# Substitutions in a nanobody against chorismate mutase

The surface covered by this nanobody lies on chorismate mutase from Methanomicrobiales and is largely helical, with small polar, aliphatic and charged side chains close together. All structures and binding effects described here come from computation, and none has been measured.

Target sequence: MTLQELRGEIEAVDREILRLFRARMDIAVRIAEEKAALGLPTRDSERAGTVLSGVGVQAEALGLDPDLVREIFSILIRMSEDLQDRKRG

Starting nanobody sequence: QVQLAESGGGLVQAGGSLRLSCAASGRTSSLKIMGWFRQAPGKERDFVAGIIISNGITYYADSVKGRFTITRDNYKNTLYLQMDSLKPEDTAVYYCKGTTYDRRSGTFDDVWGQGTLVTVSS

Modelled complex:
């Protein structure tokens, strides 16, 4: 397999990753609507820690660096919280 | 601080079983994840199994799935690895790992035991 073909394959994977980011953001909006109905705050540091713990172990099981994966998911959580704030206000 | 101490390693025939223990002491309430890793001679340290303390969900490397079982004793703060159907390829130093989370700083920190040798003879 050529380098050009491999680059095409990784670009296809990147597009799927971006689609999953959009899907995650859409779910975050639905969660924000539910939180508002229940009177709950947007941010929950305990929940964030639980999510980051879970993705860290899963990263290890997949042979990925858990610190870097947690950094990625921290950014995803921040994106979700910022979107939720904009939708509620 | 958390300290981890492994025990239970030794020499065993292929097809045999061993159970490893990892006793956690110190500030154990900060532990969120515990797990086992192993390092064969000349290789990198590889994930074996992990458990999320809050909900008991477990994860296994494909190479050990169905043969190894990770469990935890809540009273003793002790992690176990039951290793069945052992193969020569399982020969390694086995390390216990604990991961702590500090909610104030948002940081994860790893703690390692000193390791216990498992030798599986054919």

Residues are numbered sequentially along each chain, not by an antibody scheme. Every substitution is in the nanobody, and each design is compared with the working design, the best one up to that point.

## Met33, Phe59 and Gly103

With methionine in place of Ile33, phenylalanine in place of Tyr59 and glycine in place of Arg103, the modelled interaction gets weaker. Originally, Ile33 in CDR1 rests on target Ser53 and Val57, Tyr59 in CDR2 lies against target Val57 and Gln58, and Arg103 in CDR3 forms a salt bridge with target Glu46. The variant cannot be placed reliably, and the three effects cannot be separated.

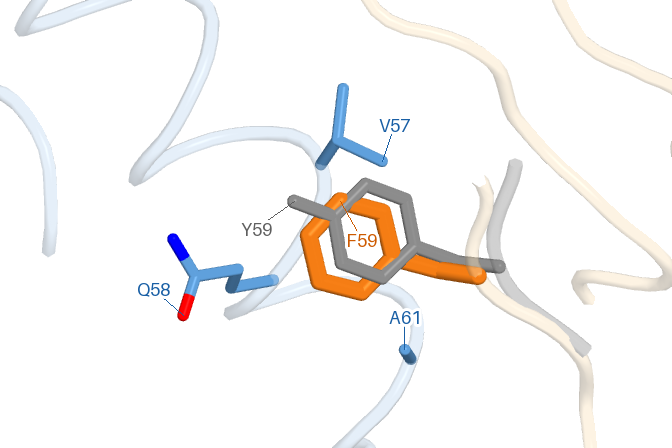
Phenylalanine in place of Tyr59 near target Val57, Gln58 and Ala61, with the old side chain gray, the new one orange and target residues blue. Here and below, any dashes link polar atoms that lie close in one sampled model; a bond that most other predictions lack is treated as absent in the text.

## Phe59 and Asn108

Phenylalanine in place of Tyr59, together with asparagine in place of Phe108, weakens the modelled interaction. Phe108 in CDR3 covers target Leu52, Ser53 and Arg70, a patch that a small polar amide probably suits poorly. Position 59 also loses its hydroxyl, however, and no dependable pose emerges to distinguish these changes.

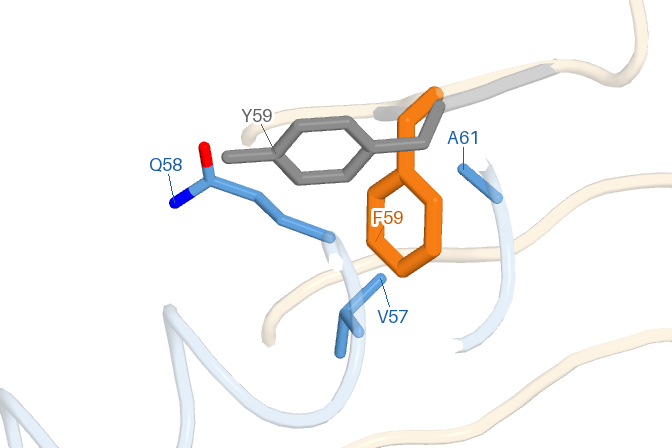
Phenylalanine in place of Tyr59, overlaid on the earlier pose beside target Val57, Gln58 and Ala61.

## Tyr52

The modelled interaction gets weaker with tyrosine in place of Ile52. This CDR2 isoleucine makes a nonpolar contact with target Val57. The variant's placement is uncertain, but a large, rigid ring may not fit so close to the helix.

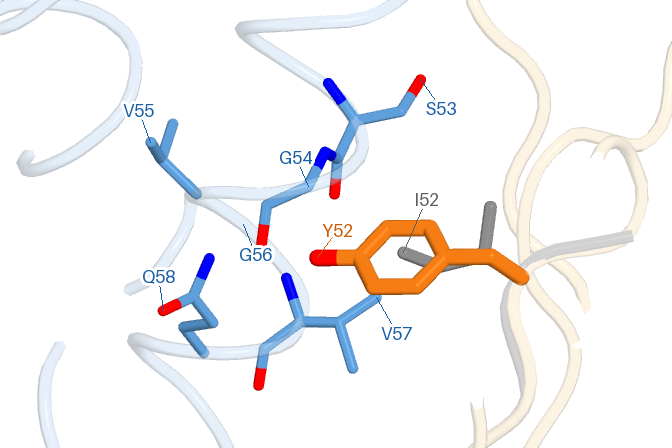
Tyrosine in place of Ile52, overlaid on the earlier pose beside target Ser53 through Gln58.

## Asp108

Aspartate in place of Phe108 gives a weaker modelled interaction, with no well-defined binding orientation. Although a carboxylate could in principle pair with target Arg70, it cannot cover target Leu52 as the ring does. The site therefore appears to need nonpolar surface more than a complementary charge.

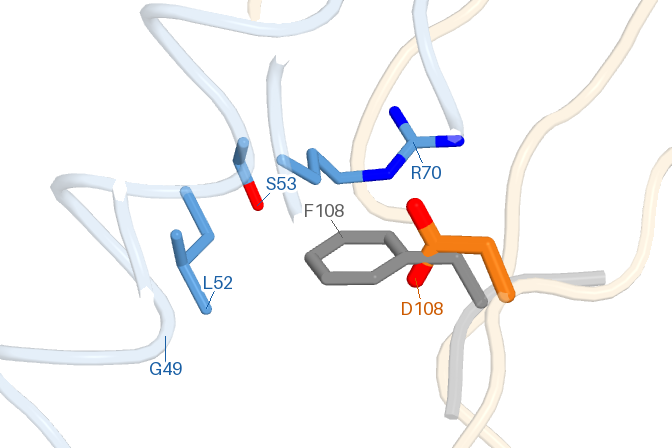
Aspartate in place of Phe108, overlaid on the earlier pose near target Leu52, Ser53 and Arg70.

## Ser59, Phe101 and Leu108

This design has serine in place of Tyr59, phenylalanine in place of Tyr101 and leucine in place of Phe108, and its modelled interaction is weaker. It removes the rings that meet target Val57 and Leu52, as well as the hydroxyl of the CDR3 tyrosine lying over target Gly49. Any of these losses could matter, and the new contacts are unresolved.

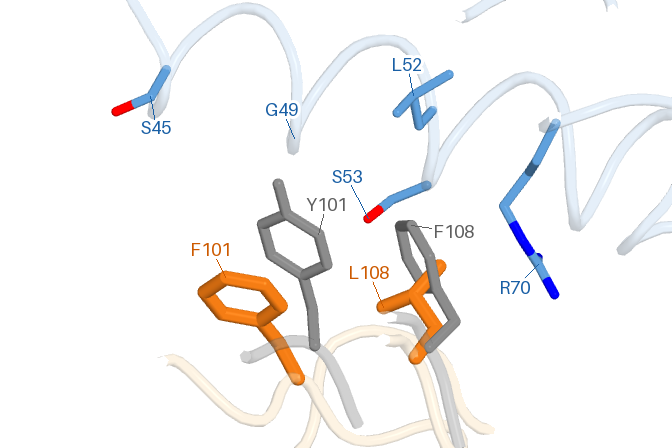
Leucine in place of Phe108 and phenylalanine in place of Tyr101, overlaid on the earlier pose near target Ser45, Gly49, Leu52 and Arg70.

## Pro103

With proline in place of Arg103, the modelled interaction gets stronger. The salt bridge to target Glu46 disappears, and proline only grazes target Ser45 and Glu46, while framework Phe47 gains contact with target Val57. Proline restricts the backbone and may hold CDR3 in a useful shape, which would outweigh the lost charge pair. This becomes the working design.

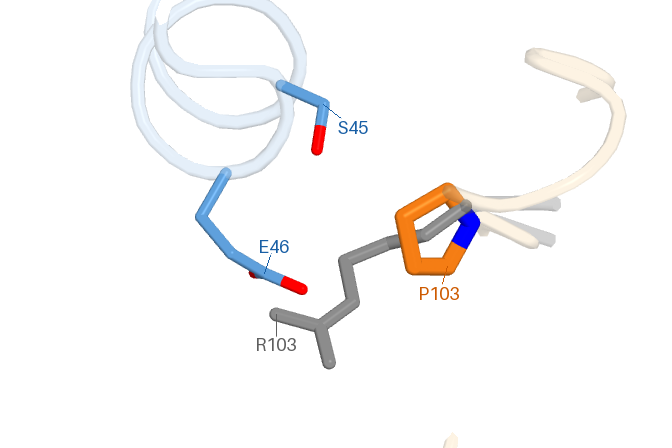
Proline in place of Arg103 beside target Ser45 and Glu46.

## Thr54 and Leu59

Combining threonine in place of Ser54 with leucine in place of Tyr59 makes the modelled interaction weaker. In the working design, Ser54 in CDR2 brushes target Thr50, and Tyr59 adds a hydrogen bond with target Gln58 to its packing. Leucine cannot make that bond, and threonine adds a methyl group near the helix. Either could contribute, but the pose is too uncertain to tell.

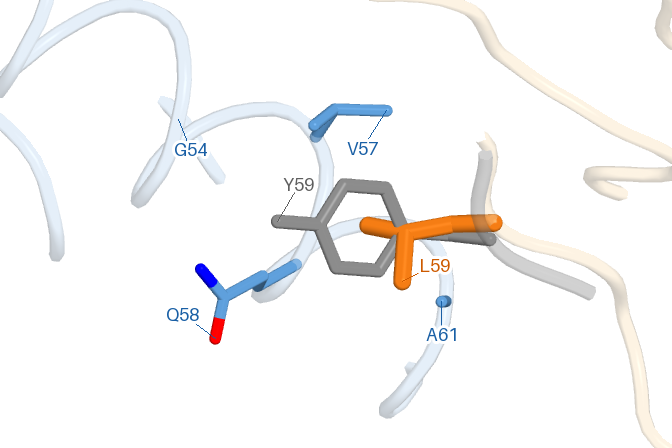
Leucine in place of Tyr59 near target Gly54, Val57, Gln58 and Ala61.

## Arg32 and Leu52

Arginine in place of Lys32 and leucine in place of Ile52 together strengthen the modelled interaction. The CDR1 lysine only skims target Glu46 and Ser53, whereas arginine forms a salt bridge with Glu46. Leucine shifts the contact at position 52 from target Val57 to Ser53 and Gly54.

Elsewhere, nanobody Tyr101 gains a hydrogen bond to the backbone of target Ser45, Pro103 settles against that serine, and Phe47 leaves target Val57. Both substitutions are carried forward, their separate contributions unknown.

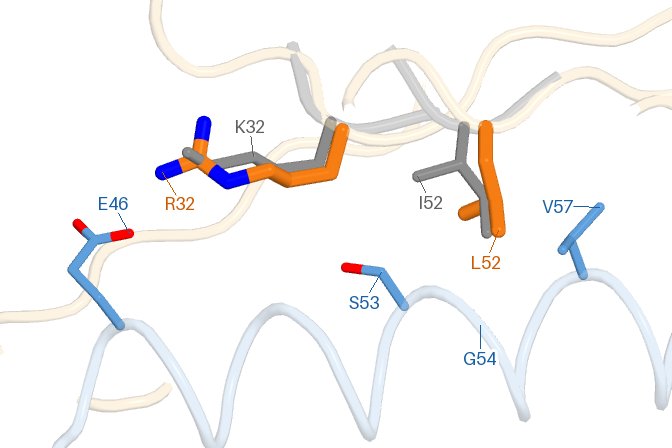
Leucine in place of Ile52 and arginine in place of Lys32, with target Glu46, Ser53, Gly54 and Val57.

## Ser33 and Asn103

The modelled interaction becomes much weaker with serine in place of Ile33 and asparagine in place of Pro103. Serine offers little to cover target Ser53 and Val57. Asparagine frees the loop where proline meets target Ser45 and Glu46 and makes a backbone hydrogen bond to Ser45. Both are plausible causes, and no reliable complex is predicted.

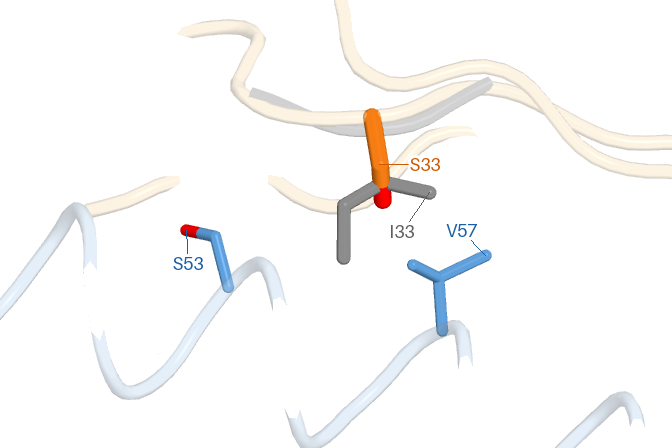
Serine in place of Ile33, overlaid on the earlier pose beside target Ser53 and Val57.

## Val52, Arg106 and Trp108

Valine in place of Leu52, arginine in place of Gly106 and tryptophan in place of Phe108 yield a stronger modelled interaction. Valine keeps target Ser53 but gives up Gly54, while tryptophan keeps target Leu52 and Arg70 but gives up Ser53. Position 106 in CDR3 has no consistent partner before or after.

Nanobody Ser54 and Tyr59 gain hydrogen bonds to target Thr50 and Gln58, respectively, and Phe47 returns to target Val57. Meanwhile, Arg32 loses its salt bridge and Tyr101 loses target Ser45 and Gly49. These mixed changes do not clearly explain the gain. All three substitutions enter the working design.

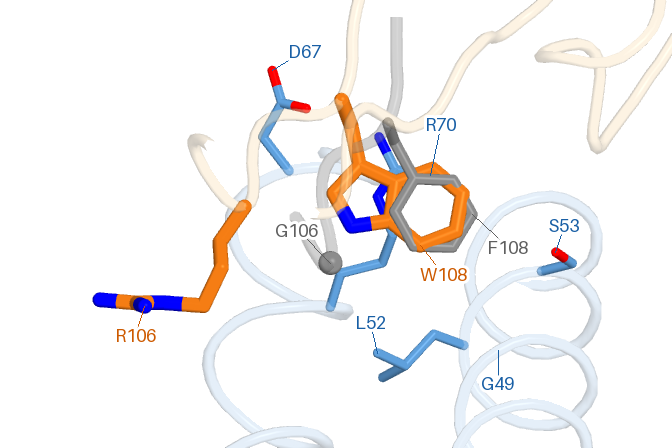
Tryptophan in place of Phe108 and arginine in place of Gly106, with target Leu52, Ser53, Asp67 and Arg70.

## Thr52 and Arg97

With threonine in place of Val52 and arginine in place of Lys97, the modelled interaction gets far weaker. Threonine still touches target Ser53, and arginine retains the CDR3 salt bridge with target Glu60, but framework Phe37 loses contact with that glutamate. A bulkier charged group may disturb this site, or a hydroxyl may be unwelcome at position 52. The contacts alone hardly account for so large a decline.

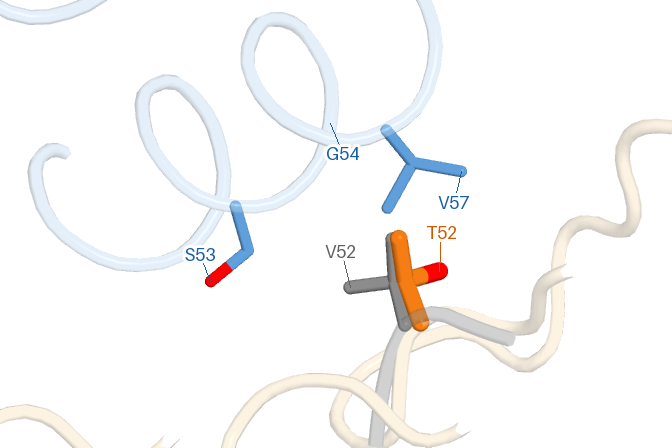
Threonine in place of Val52 near target Ser53, Gly54 and Val57.

## Arg33 and Phe108

Arginine in place of Ile33, with phenylalanine in place of Trp108, greatly weakens the modelled interaction and leaves the pose undetermined. Phenylalanine has already covered target Leu52 and Arg70 in earlier working designs. Suspicion thus falls mainly on arginine, which brings a long, charged side chain to the compact contact with target Ser53 and Val57.

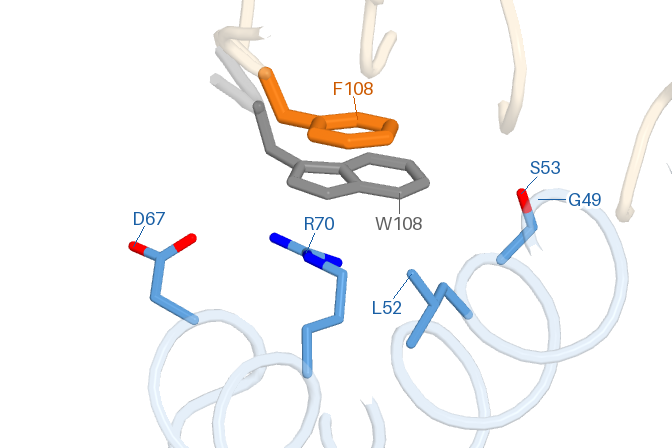
Phenylalanine in place of Trp108, overlaid on the earlier pose near target Leu52, Ser53 and Arg70.

## Thr33 and Ile50

A much weaker modelled interaction follows from threonine in place of Ile33 and isoleucine in place of Gly50. Threonine reduces the nonpolar surface facing target Ser53 and Val57. Gly50 in CDR2 lies just within reach of the same valine, so isoleucine could crowd it. Without a trustworthy pose, both explanations remain tentative.

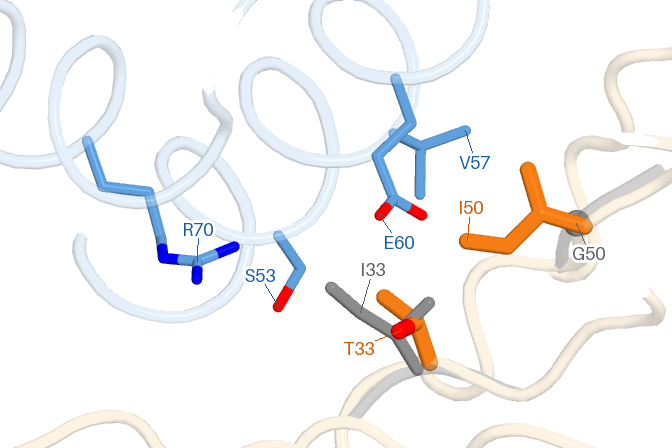
Threonine in place of Ile33 and isoleucine in place of Gly50, with target Ser53, Val57 and Glu60.

## Ser32 and Phe108

The modelled interaction gets stronger with serine in place of Arg32 and phenylalanine in place of Trp108. Arginine has only marginal contact with target Ser53 at this stage, whereas serine hydrogen bonds to it. Phenylalanine maintains contact with target Leu52 and Arg70.

Nanobody Tyr101 again lies over target Gly49 and bonds to the backbone of both Ser45 and Gly49. The smaller side chains may let the loops sit closer, though neither is tested alone. The working design takes both substitutions.

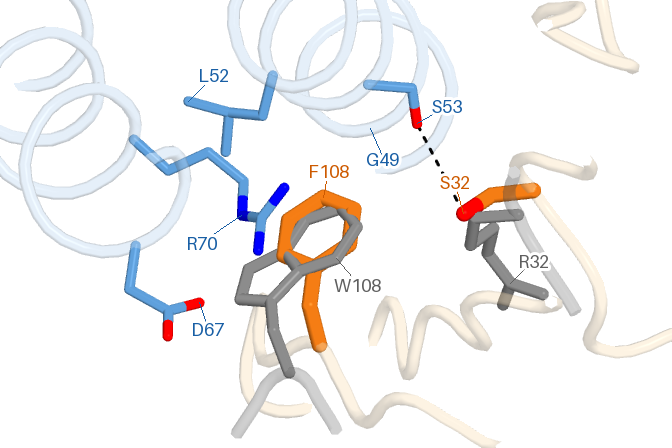
Phenylalanine in place of Trp108 and serine in place of Arg32, with target Gly49, Leu52, Ser53 and Arg70.

## Val59 and Arg101

Valine in place of Tyr59 and arginine in place of Tyr101 make the modelled interaction weaker. Valine reaches target Val57 but not Gln58, and arginine stays on target Gly49 without either backbone hydrogen bond. Nanobody Pro103 also loses its bond to target Ser45, and Arg106 loses the contacts it has by now with target Ser45 and Ala48. The tyrosines seem useful for combining a flat surface with hydrogen bonding.

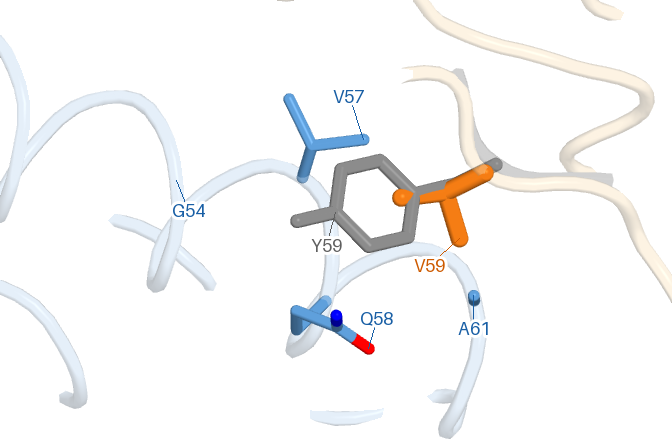
Valine in place of Tyr59 near target Gly54, Val57, Gln58 and Ala61.

## Gly54 and Gly97

With glycine in place of both Ser54 and Lys97, the modelled interaction is far weaker. The hydrogen bond to target Thr50 and the salt bridge to target Glu60 both vanish. Nanobody Tyr101 also loses its bond to target Gly49, and Arg106 leaves target Ser45 and Ala48. New packing of Asn55 on target Thr50 and Pro103 on target Ser45 apparently cannot compensate.

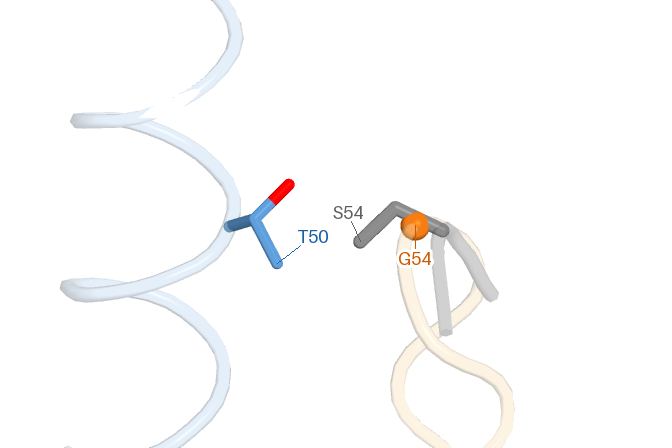
Glycine in place of Ser54 beside target Thr50.

## The final design

The best design overall carries serine in place of Lys32, valine in place of Ile52, proline in place of Arg103 and arginine in place of Gly106. Its modelled interaction is far stronger than that of the starting nanobody, and its interface is predicted with confidence.

Final nanobody sequence: QVQLAESGGGLVQAGGSLRLSCAASGRTSSLSIMGWFRQAPGKERDFVAGIVISNGITYYADSVKGRFTITRDNYKNTLYLQMDSLKPEDTAVYYCKGTTYDPRSRTFDDVWGQGTLVTVSS

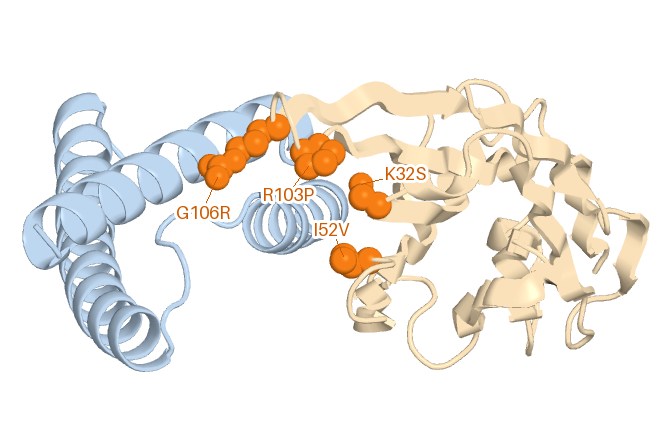
The final complex, with the target pale blue, the nanobody pale orange and side chains that differ from the start as orange spheres.

## What the predictions favor

The predictions favor compact aliphatic side chains at nanobody positions 33 and 52, over target Ser53 and Val57, and an aromatic ring at 108, over target Leu52 and Arg70. Framework Phe37 and Phe47 flank target Glu60, which pairs with Lys97.

Around this core, they favor serines at 32 and 54 for hydrogen bonds to target Ser53 and Thr50, Tyr59 for target Gln58, and Tyr101 for the target backbone at Ser45 and Gly49. Proline suits position 103, so a salt bridge to target Glu46 appears dispensable. Arg106 ends up reaching target Ser45, Ala48 and Glu81, although its own contribution is not isolated.

The clearest things to avoid are tyrosine at 52 and aspartate at 108, each unfavorable alone. Every design that replaces Ile33, Tyr59, Lys97 or Tyr101 also has a weaker modelled interaction, but always alongside other substitutions, so the case for keeping each is less direct.